Interviewer: The target is CusF, a copper/silver efflux protein from Gammaproteobacteria: MKNTFVRFAAVAALSLAAITAQATVNTYQAHGSVVAVNAADQTITVKQDAVSELGWPARTFTYKANGSNVLNGIEAGQTVDVKFTSSNTFNANAHFVTPVSQ

The starting antibody Fv is: VH: EVQLLESGGGLVQPGGSLRLSCAVSGITFSKYYMNWVRQAPGKGLEWIGIIDTGGSAVYATWAKGRFTISRDNSKNTVYLQMNSLRAEDTAVYYCARLKFGYVSAFALDLWGQGTLVTVSS VL: DIQMTQSPSSVSASVGDRVTITCQSSPSVYDEEISWYQQKPGKAPKLLIYEASTLQSGVPSRFSGSGSGTDFTLTISSLQPEDFATYYCGGWDTTSNTATFGGGTKVEIK

Predicted starting complex, target first:
């Protein structure tokens, strides 16, 4: 039913699949322009449109990439869609960053 | 009328602890992020940290580990717990509202009058 | 944490003068996350400008802000006696989730 939630359990199910009831983890999407990518910190900074599901207005926000492959091929200046999870205002994990044409 | 009123300041010895309170009235406190900012005598403003509506907080690097921000939305109050106090923590401590709910621009549009903390033997 | 370097540290000017105060961040901040404050002796700071250039309600139009990236400016177009105060910039670093104030600029009326 909540298959739109990002579950890292695809990876965790292979390792142990400790089927504890995880807190529901909502997945959101943001659209914007990449301002910076920091490979050493595994972060991406995006000047993004509002995320109405969270009540976020348009803002510049920095995501922690949830894996080294998330930022592969992503460069400043690109327009992207970011799929992310968040439990508070300050921290969000990007799970997919997808370049989009214009 | 909106009011932010800090309290709990005073004289404390080095190594001591102190908890400051900021009572908020005249706005829907639960929808705003709250900040603590300090100012040593004759010095500039120094940001301590911010707490979101759900109680998650982030801090200036120098404050992590010694200072903790918490809130009680049912009491319209934000707190600053200060531990292992040092002489350089002597300052006026302000609470301040982030202008925009939990969103974007860093802008502190409402400030309390401040409470003085003096750390001295 | 970002560093905000404010200059000058003080300025002495006459009523009617144009006063320019600068704030330089290291690393870059985005203009929607920069604000300017006025503080008079014994008082709490007062927000003047937010989002680098948007005037806070009730603030006189002689105050203006500009800039982006690393360099930001507060301008008082015609200094008035009530503008004697210390001015601070403040910025947010989205990568570290911290804010920092500049060191302040004391404006003295000659």
């Amino acid at each position: 039913m909540k298959n739109t939630f990002v579950r890292f359990a695809a990876v965790a199910a292979l390792s142990l699949a400790a089927i504890t009831a995880q807190a529901t983890v909502n997945t959101y999407q943001a659209h914007g322009s990449v301002v910076a990518v920091n490979a050493a910190d595994q972060t991406i900074t995006v000047k993004q449109d509002a995320v109405s599901e969270l009540g976020w207005p348009a803002r510049t926000f920095t995501y922690k990439a949830n894996g080294s492959n998330v930022l592969n091929g992503i460069e400043a200046g690109q327009t992207v869609d970011v799929k992310f999870t968040s439990s508070n205002t300050f921290n969000a994990n990007a799970h997919f960053v997808t370049p989009v044409s214009q | 009328e909106v009011q932010l009123l800090e309290s709990g300041g005073g004289l404390v010895q080095p190594g001591g602890s102190l908890r400051l309170s900021c009572a908020v009235s005249g706005i829907t406190f639960s929808k705003y992020y709250m900040n603590w900012v300090r100012q040593a005598p004759g010095k500039g403003l120094e940001w301590i940290g911010i707490i979101d509506t759900g109680g998650s907080a982030v801090y200036a690097t120098w404050a992590k580990g010694r200072f903790t921000i918490s809130r009680d939305n049912s009491k319209n109050t934000v707190y600053l717990q200060m531990n292992s106090l040092r002489a350089e923590d002597t300052a006026v401590y302000y609470c301040a509202r982030l202008k925009f709910g939990y969103v974007s621009a860093f802008a502190l549009d409402l400030w309390g009058q401040g409470t003085l903390v003096t750390v001295s033997s | 944490d970002i560093q905000m370097t404010q200059s000058p540290s003080s300025v002495s000017a006459s009523v009617g003068d144009r006063v320019t105060i600068t704030c330089q961040s290291s690393p870059s901040v985005y203009d929607e996350e920069i604000s300017w404050y006025q503080q008079k002796p014994g008082k709490a700071p007062k927000l003047l400008i937010y989002e680098a250039s948007t005037l806070q309600s009730g603030v006189p139009s002689r105050f203006s802000g500009s800039g982006s990236g690393t360099d930001f400016t507060l301008t008082i177009s015609s200094l008035q006696p009530e503008d004697f105060a210390t001015y601070y910039c403040g910025g947010w670093d989205t990568t570290s989730n911290t804010a920092t104030f500049g060191g302040g600029t004391k404006v003295e009326i000659k």

Where does it sit?

Designer: Across strand residues V35, T45, R59, T60 and T62, and the N88–F90 loop. H: and L: mark the antibody's heavy and light chains, each numbered sequentially; unprefixed residues are the target's. Every structure and outcome here is computed, not measured.

Interviewer: H:S104 in CDR-H3 rests against R59, while L:N97 in CDR-L3 touches F90 and hydrogen-bonds to its backbone. Can H:S104→D with L:N97→Y be regarded as beneficial?

Designer: No, the pair is predicted to be detrimental, with no reliable pose. Tyrosine may not fit where the small amide bonded, though either edit could be responsible.

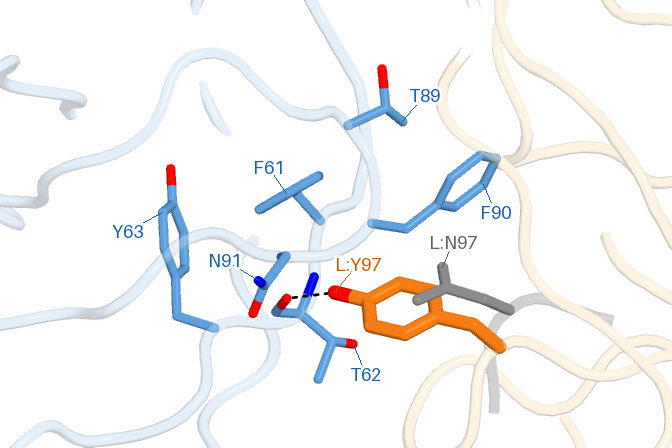
L:N97→Y near T89, F90 and N91, with the old side chain gray, the new orange and the target blue. Dashes in these pictures mark polar contacts in a single prediction; only those that persist from model to model count as bonds in the text.

Interviewer: In CDR-H2, H:S56 meets N88 and H:V58 meets F90. Do H:S56→G and H:V58→I improve binding?

Designer: No, predicted binding is worse, and the placement is uncertain. Glycine removes a contacting side chain, and isoleucine might crowd F90.

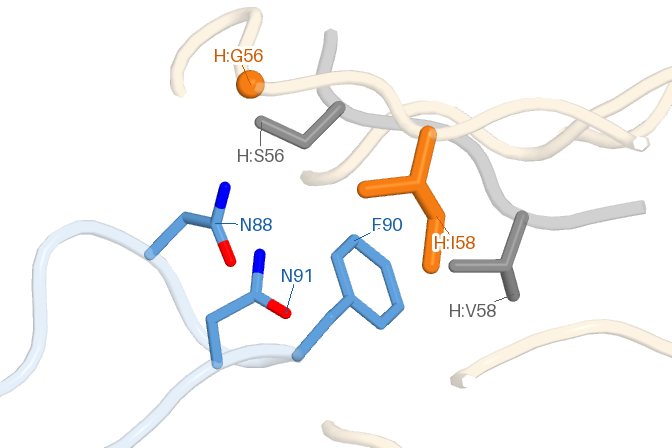
H:S56→G and H:V58→I beside N88, F90 and N91.

Interviewer: H:Y102 in CDR-H3 grazes R59. If I introduce H:Y102→F and replace the F90-bonding amide through L:N97→E, does binding go down?

Designer: Yes, it drops in the model, leaving no dependable pose. Glutamate cannot donate a hydrogen bond as asparagine does, which may matter.

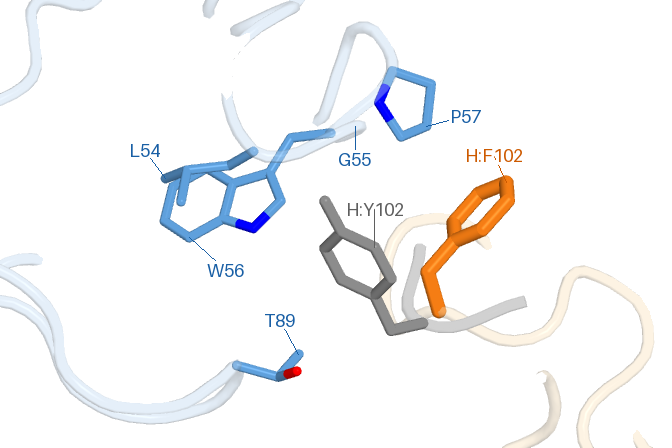
H:Y102→F overlaid on the parent pose, near G55, W56 and P57.

Interviewer: H:D52 in CDR-H2 bonds to T89's backbone and touches F90; L:Y30 in CDR-L1 covers V35, T45 and T60. Are H:D52→S and L:Y30→F beneficial?

Designer: No, they are predicted to be strongly detrimental. No trustworthy pose emerges. Phenylalanine keeps the ring, so I suspect serine, perhaps too short to reach T89.

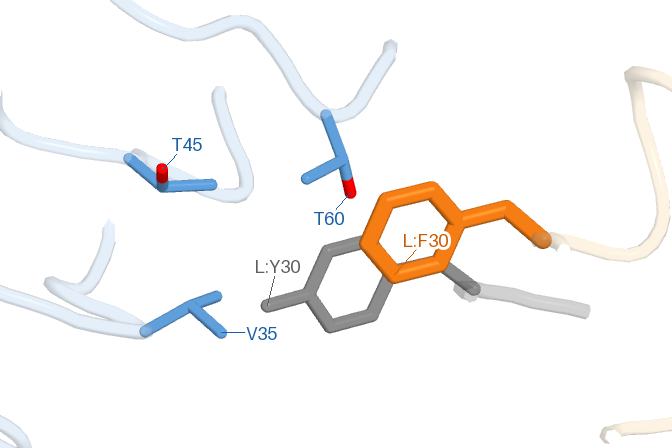
L:Y30→F beside V35, T45 and T60.

Interviewer: H:I50 lies against F90, and L:T94 hydrogen-bonds to T62. Do H:I50→V and L:T94→V help?

Designer: No, predicted binding stays about the same. H:V50 still reaches F90, and L:V94 holds T62 through a backbone bond, so the hydroxyl seems dispensable.

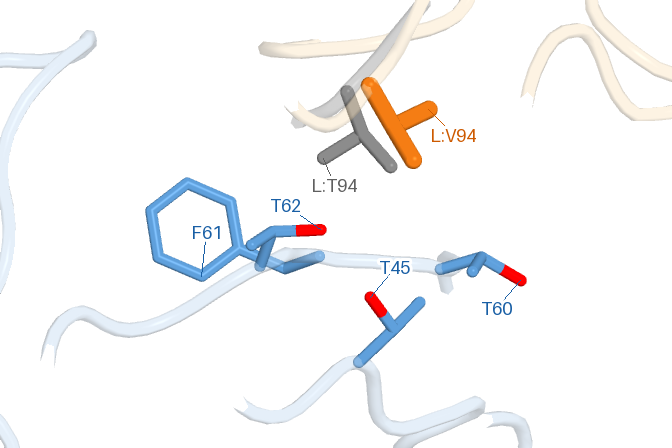
L:T94→V near T45, T60 and T62.

Interviewer: With H:V58→D at the F90 contact and H:Y102→V near R59, does binding fall?

Designer: Yes, the prediction drops sharply, with no convincing pose. Burying a charge against F90 is probably costly, and losing the tyrosine ring may contribute.

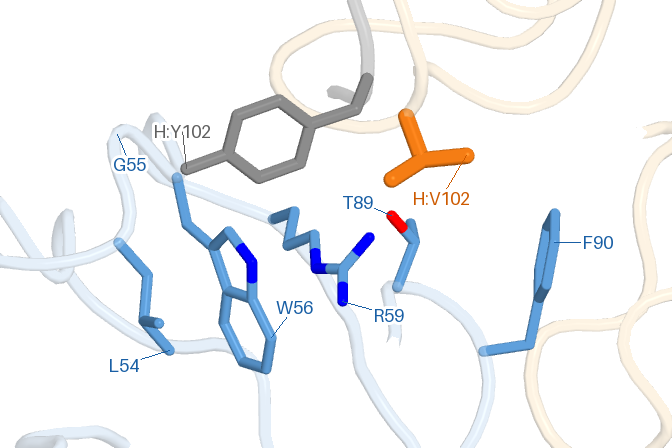
H:Y102→V overlaid on the parent pose, near W56, R59 and T89.

Interviewer: Is there a benefit from H:S56→V, against N88, with L:Y30→H, over V35, T45 and T60?

Designer: No, the pair looks inconsequential in the model. Valine keeps N88, and histidine keeps V35 and T60, suggesting that touching T45 adds little.

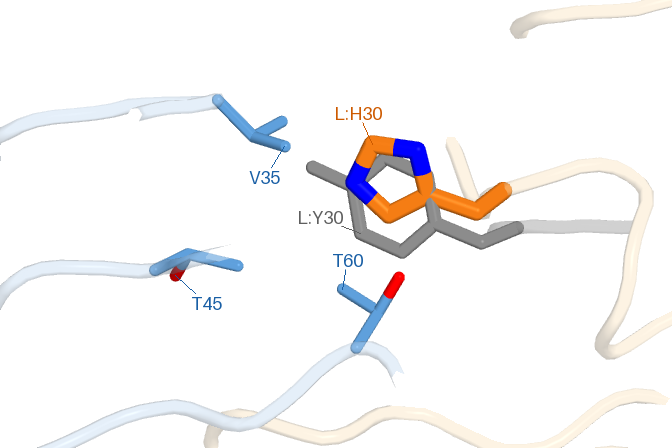
L:Y30→H beside V35, T45 and T60.

Interviewer: Does H:I50→V at F90 improve binding when L:Y30→T removes the ring from that strand patch?

Designer: No, predicted binding is about level. H:V50 retains F90, while L:T30 reaches only T60. The V35 contact also appears expendable.

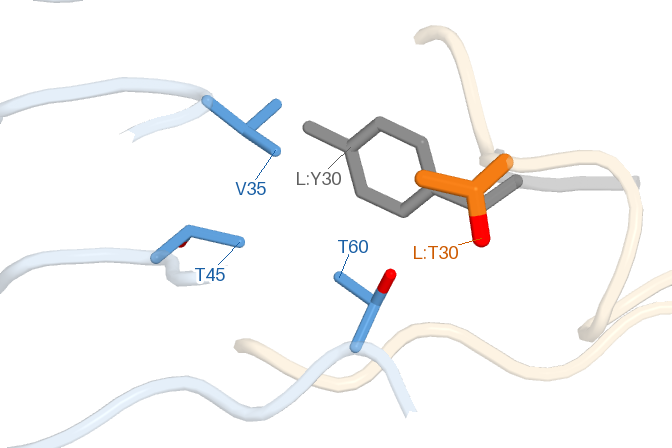
L:Y30→T beside V35, T45 and T60.

Interviewer: L:T95 only brushes T45 and T62. If I combine L:T95→Y with L:Y30→S on the same patch, does binding go down?

Designer: No, it holds steady in the prediction. L:S30 has no lasting contact, while L:Y95 touches T43 and hydrogen-bonds to D41. The effects may cancel, or both may be small.

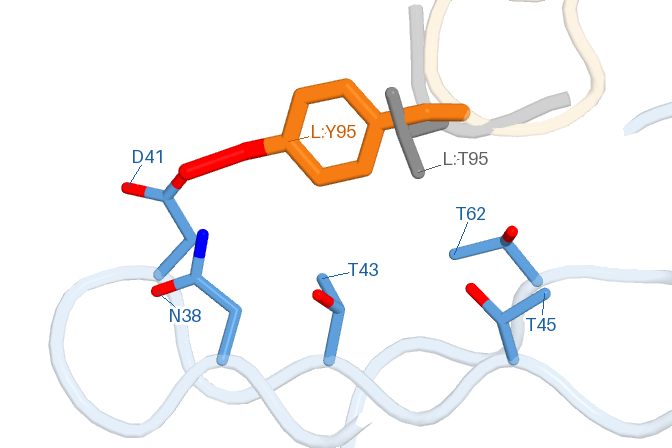
L:T95→Y near D41, T43 and T62.

Interviewer: Can H:S56→T, against N88, and H:S104→Q, against R59, be regarded as beneficial?

Designer: Yes, they are predicted to be beneficial, and this candidate becomes the parent sequence. Both contacts persist, and glutamine's longer reach adds a bond to T60's backbone, plausibly helping. Elsewhere, H:V103 meets F90, and L:D31 gains a K47 salt bridge and a T60 backbone bond, while L:T94 loses a T62 bond.

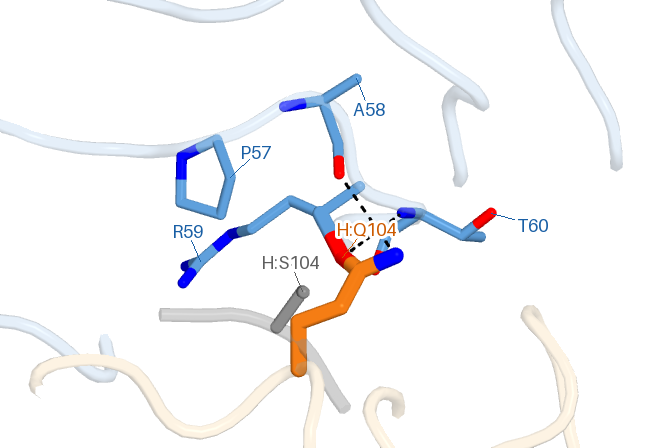
H:S104→Q beside A58, R59 and T60.

Interviewer: H:D52 now bonds to T89's side chain and backbone, and L:Y30 still covers its patch. Do H:D52→S and L:Y30→E improve binding?

Designer: No, predicted binding is far worse, without a credible pose. Both candidates carrying H:S52 suffer badly, whereas L:30 tolerates several replacements. That implicates losing the aspartate, without isolating it.

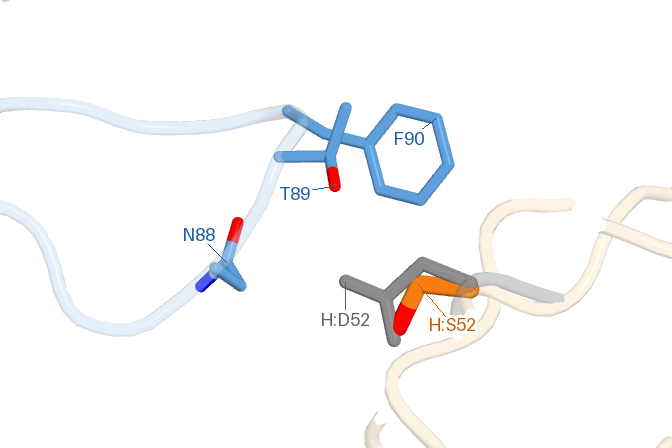
H:D52→S overlaid on the parent pose, beside N88, T89 and F90.

Interviewer: H:Y33 in CDR-H1 touches and hydrogen-bonds to T89; H:T56 meets N88. With H:Y33→D and H:T56→Q, does binding go down?

Designer: Yes, it drops steeply in the model, and the pose is unresolved. Aspartate probably cannot replace tyrosine's reach and surface against T89; glutamine's share is unknown.

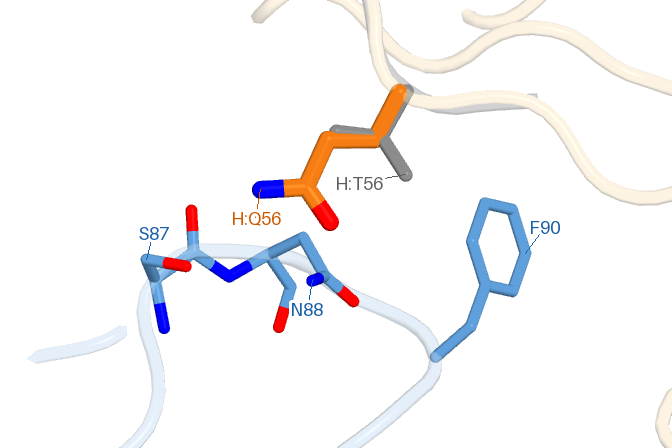
H:T56→Q overlaid on the parent pose, near S87, N88 and F90.

Interviewer: L:D31 engages K47, R59 and T60, and L:W92 lies against F90. Are L:D31→M and L:W92→L beneficial?

Designer: No, they are predicted to be very detrimental, with no reliable placement. Methionine cannot form the salt bridge, and leucine offers F90 less surface; either could explain it.

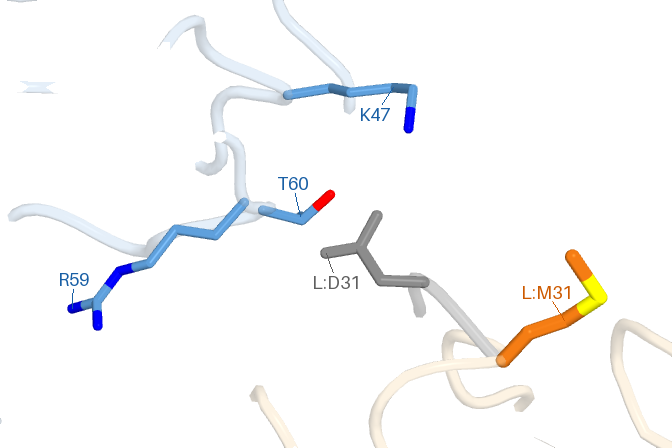
L:D31→M overlaid on the parent pose, near K47, R59 and T60.

Interviewer: H:T56 touches N88, while L:E33 in CDR-L1 has no stable contact. Do H:T56→Y and L:E33→Y improve binding?

Designer: Yes, predicted binding goes up, giving a new parent sequence. H:Y56 spans N88 and F90 and hydrogen-bonds to N91; L:Y33 bonds to T60's backbone. Both tyrosines seem to bridge gaps. L:E32 and L:T94 regain bonds to T60 and T62, though L:D31 loses its salt bridge and backbone bond, and H:D52 its backbone bond.

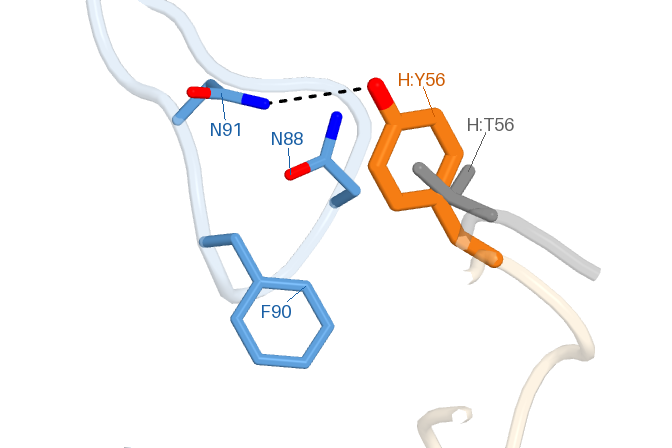
H:T56→Y beside N88, F90 and N91.

Interviewer: H:Y102 now rests on G55, W56, P57 and T89, and L:T94 bonds to T62. With H:Y102→G and L:T94→S, does binding fall?

Designer: Yes, the predicted drop is large. Glycine has no persistent contact, and serine merely skims the strands. Since valine is tolerated at L:94, threonine's branched shape may matter alongside the lost ring.

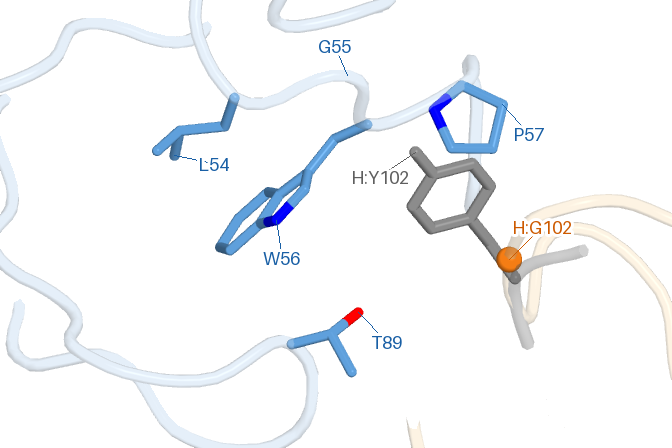
H:Y102→G near G55, W56, P57 and T89.

Interviewer: L:Y33 bonds to T60's backbone, and L:T94 to T62. Are L:Y33→K and L:T94→D beneficial?

Designer: No, the model finds them strongly detrimental. Both new residues only graze the target, and L:E32 loses its T60 bond. Recovered bonds from H:D52 and L:D31 don't compensate. Neutral side chains apparently suit these two positions better.

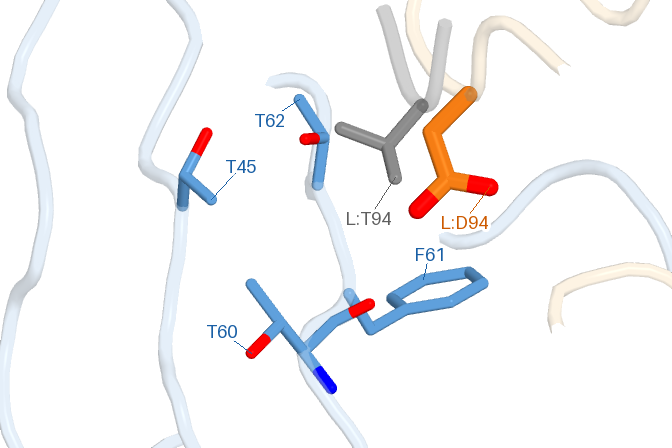
L:T94→D near T60, F61 and T62.

Interviewer: In CDR-H3, H:K99 has no consistent contact and H:V103 touches F90. Do H:K99→R and H:V103→T improve binding?

Designer: Yes, predicted binding rises, and this becomes the parent sequence. Arginine stays off the target and threonine just brushes P57 and A58, so their own contacts don't explain it. The loop may settle differently: H:Y102 and H:Q104 form backbone-to-backbone bonds with A58, although H:Y102 leaves G55 and P57. H:D52 also regains T89's backbone.

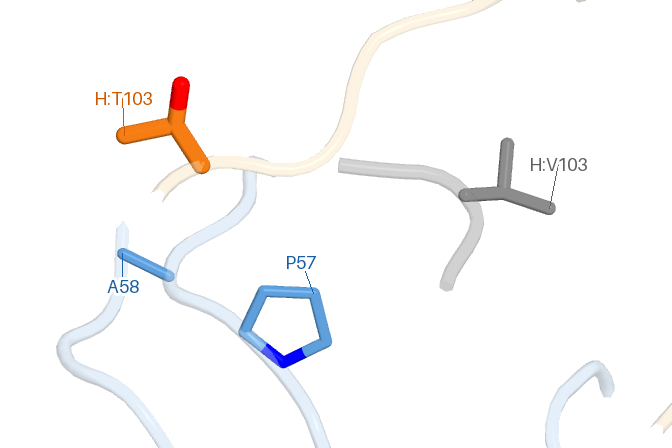
H:V103→T near P57 and A58, with the old binder overlaid on the new pose.

Interviewer: H:Q104 touches P57 and R59 and bonds to A58; L:Y33 holds T60. If I introduce H:Q104→S and L:Y33→Q, does binding go down?

Designer: Yes, it drops heavily in the prediction. Serine makes only slight contact and glutamine disengages. The H:Y102 bond to A58 and L:E32 bond to T60's backbone also vanish, despite H:T103 gaining R59. The larger residues probably support their neighbours.

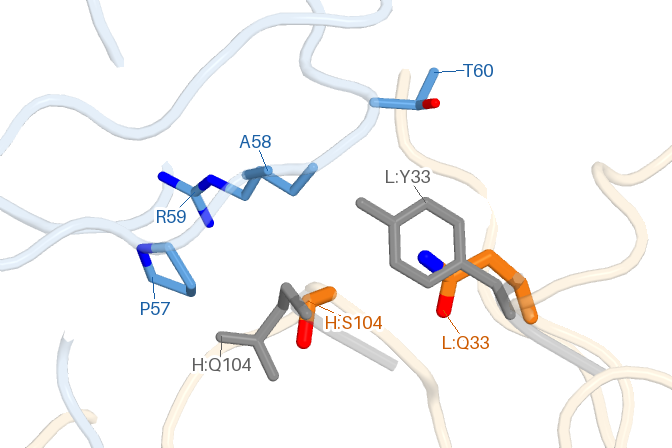
H:Q104→S and L:Y33→Q near P57, A58, R59 and T60.

Interviewer: Which design comes out best?

Designer: The one carrying H:S56→Y, H:K99→R, H:V103→T, H:S104→Q and L:E33→Y. It is predicted to bind far better than the start, with a confident interface: VH: EVQLLESGGGLVQPGGSLRLSCAVSGITFSKYYMNWVRQAPGKGLEWIGIIDTGGYAVYATWAKGRFTISRDNSKNTVYLQMNSLRAEDTAVYYCARLRFGYTQAFALDLWGQGTLVTVSS VL: DIQMTQSPSSVSASVGDRVTITCQSSPSVYDEYISWYQQKPGKAPKLLIYEASTLQSGVPSRFSGSGSGTDFTLTISSLQPEDFATYYCGGWDTTSNTATFGGGTKVEIK

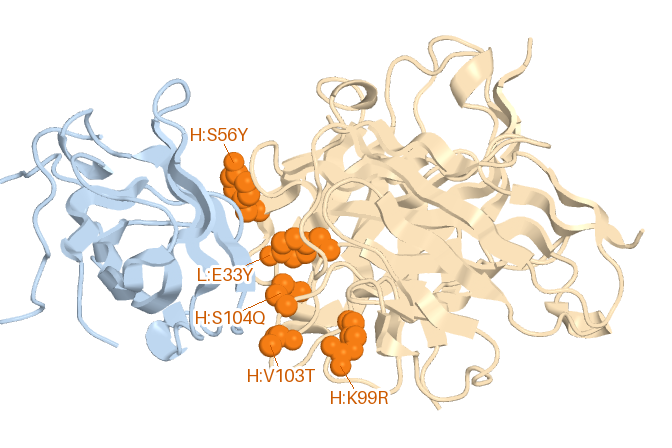
The final complex, with target pale blue, binder pale orange and changed side chains as orange spheres.

Interviewer: What does this target want?

Designer: The predictions favor enclosing F90 with hydrophobic and aromatic side chains at H:I50, H:Y56, H:V58 and L:W92, while H:Y33, H:D52 and L:N97 hydrogen-bond to its loop. Along P57–T62, they favor backbone pairing from H:Y102 and H:Q104, L:E32 and L:Y33 bonding to T60, and a small branched residue at L:94. L:30 is comparatively forgiving.

They disfavor charge at H:58, L:33, L:94 or L:97, shortening H:D52 or H:Q104, and removing the interface's other aromatic rings. Because the edits come in pairs, each single-position preference remains an inference.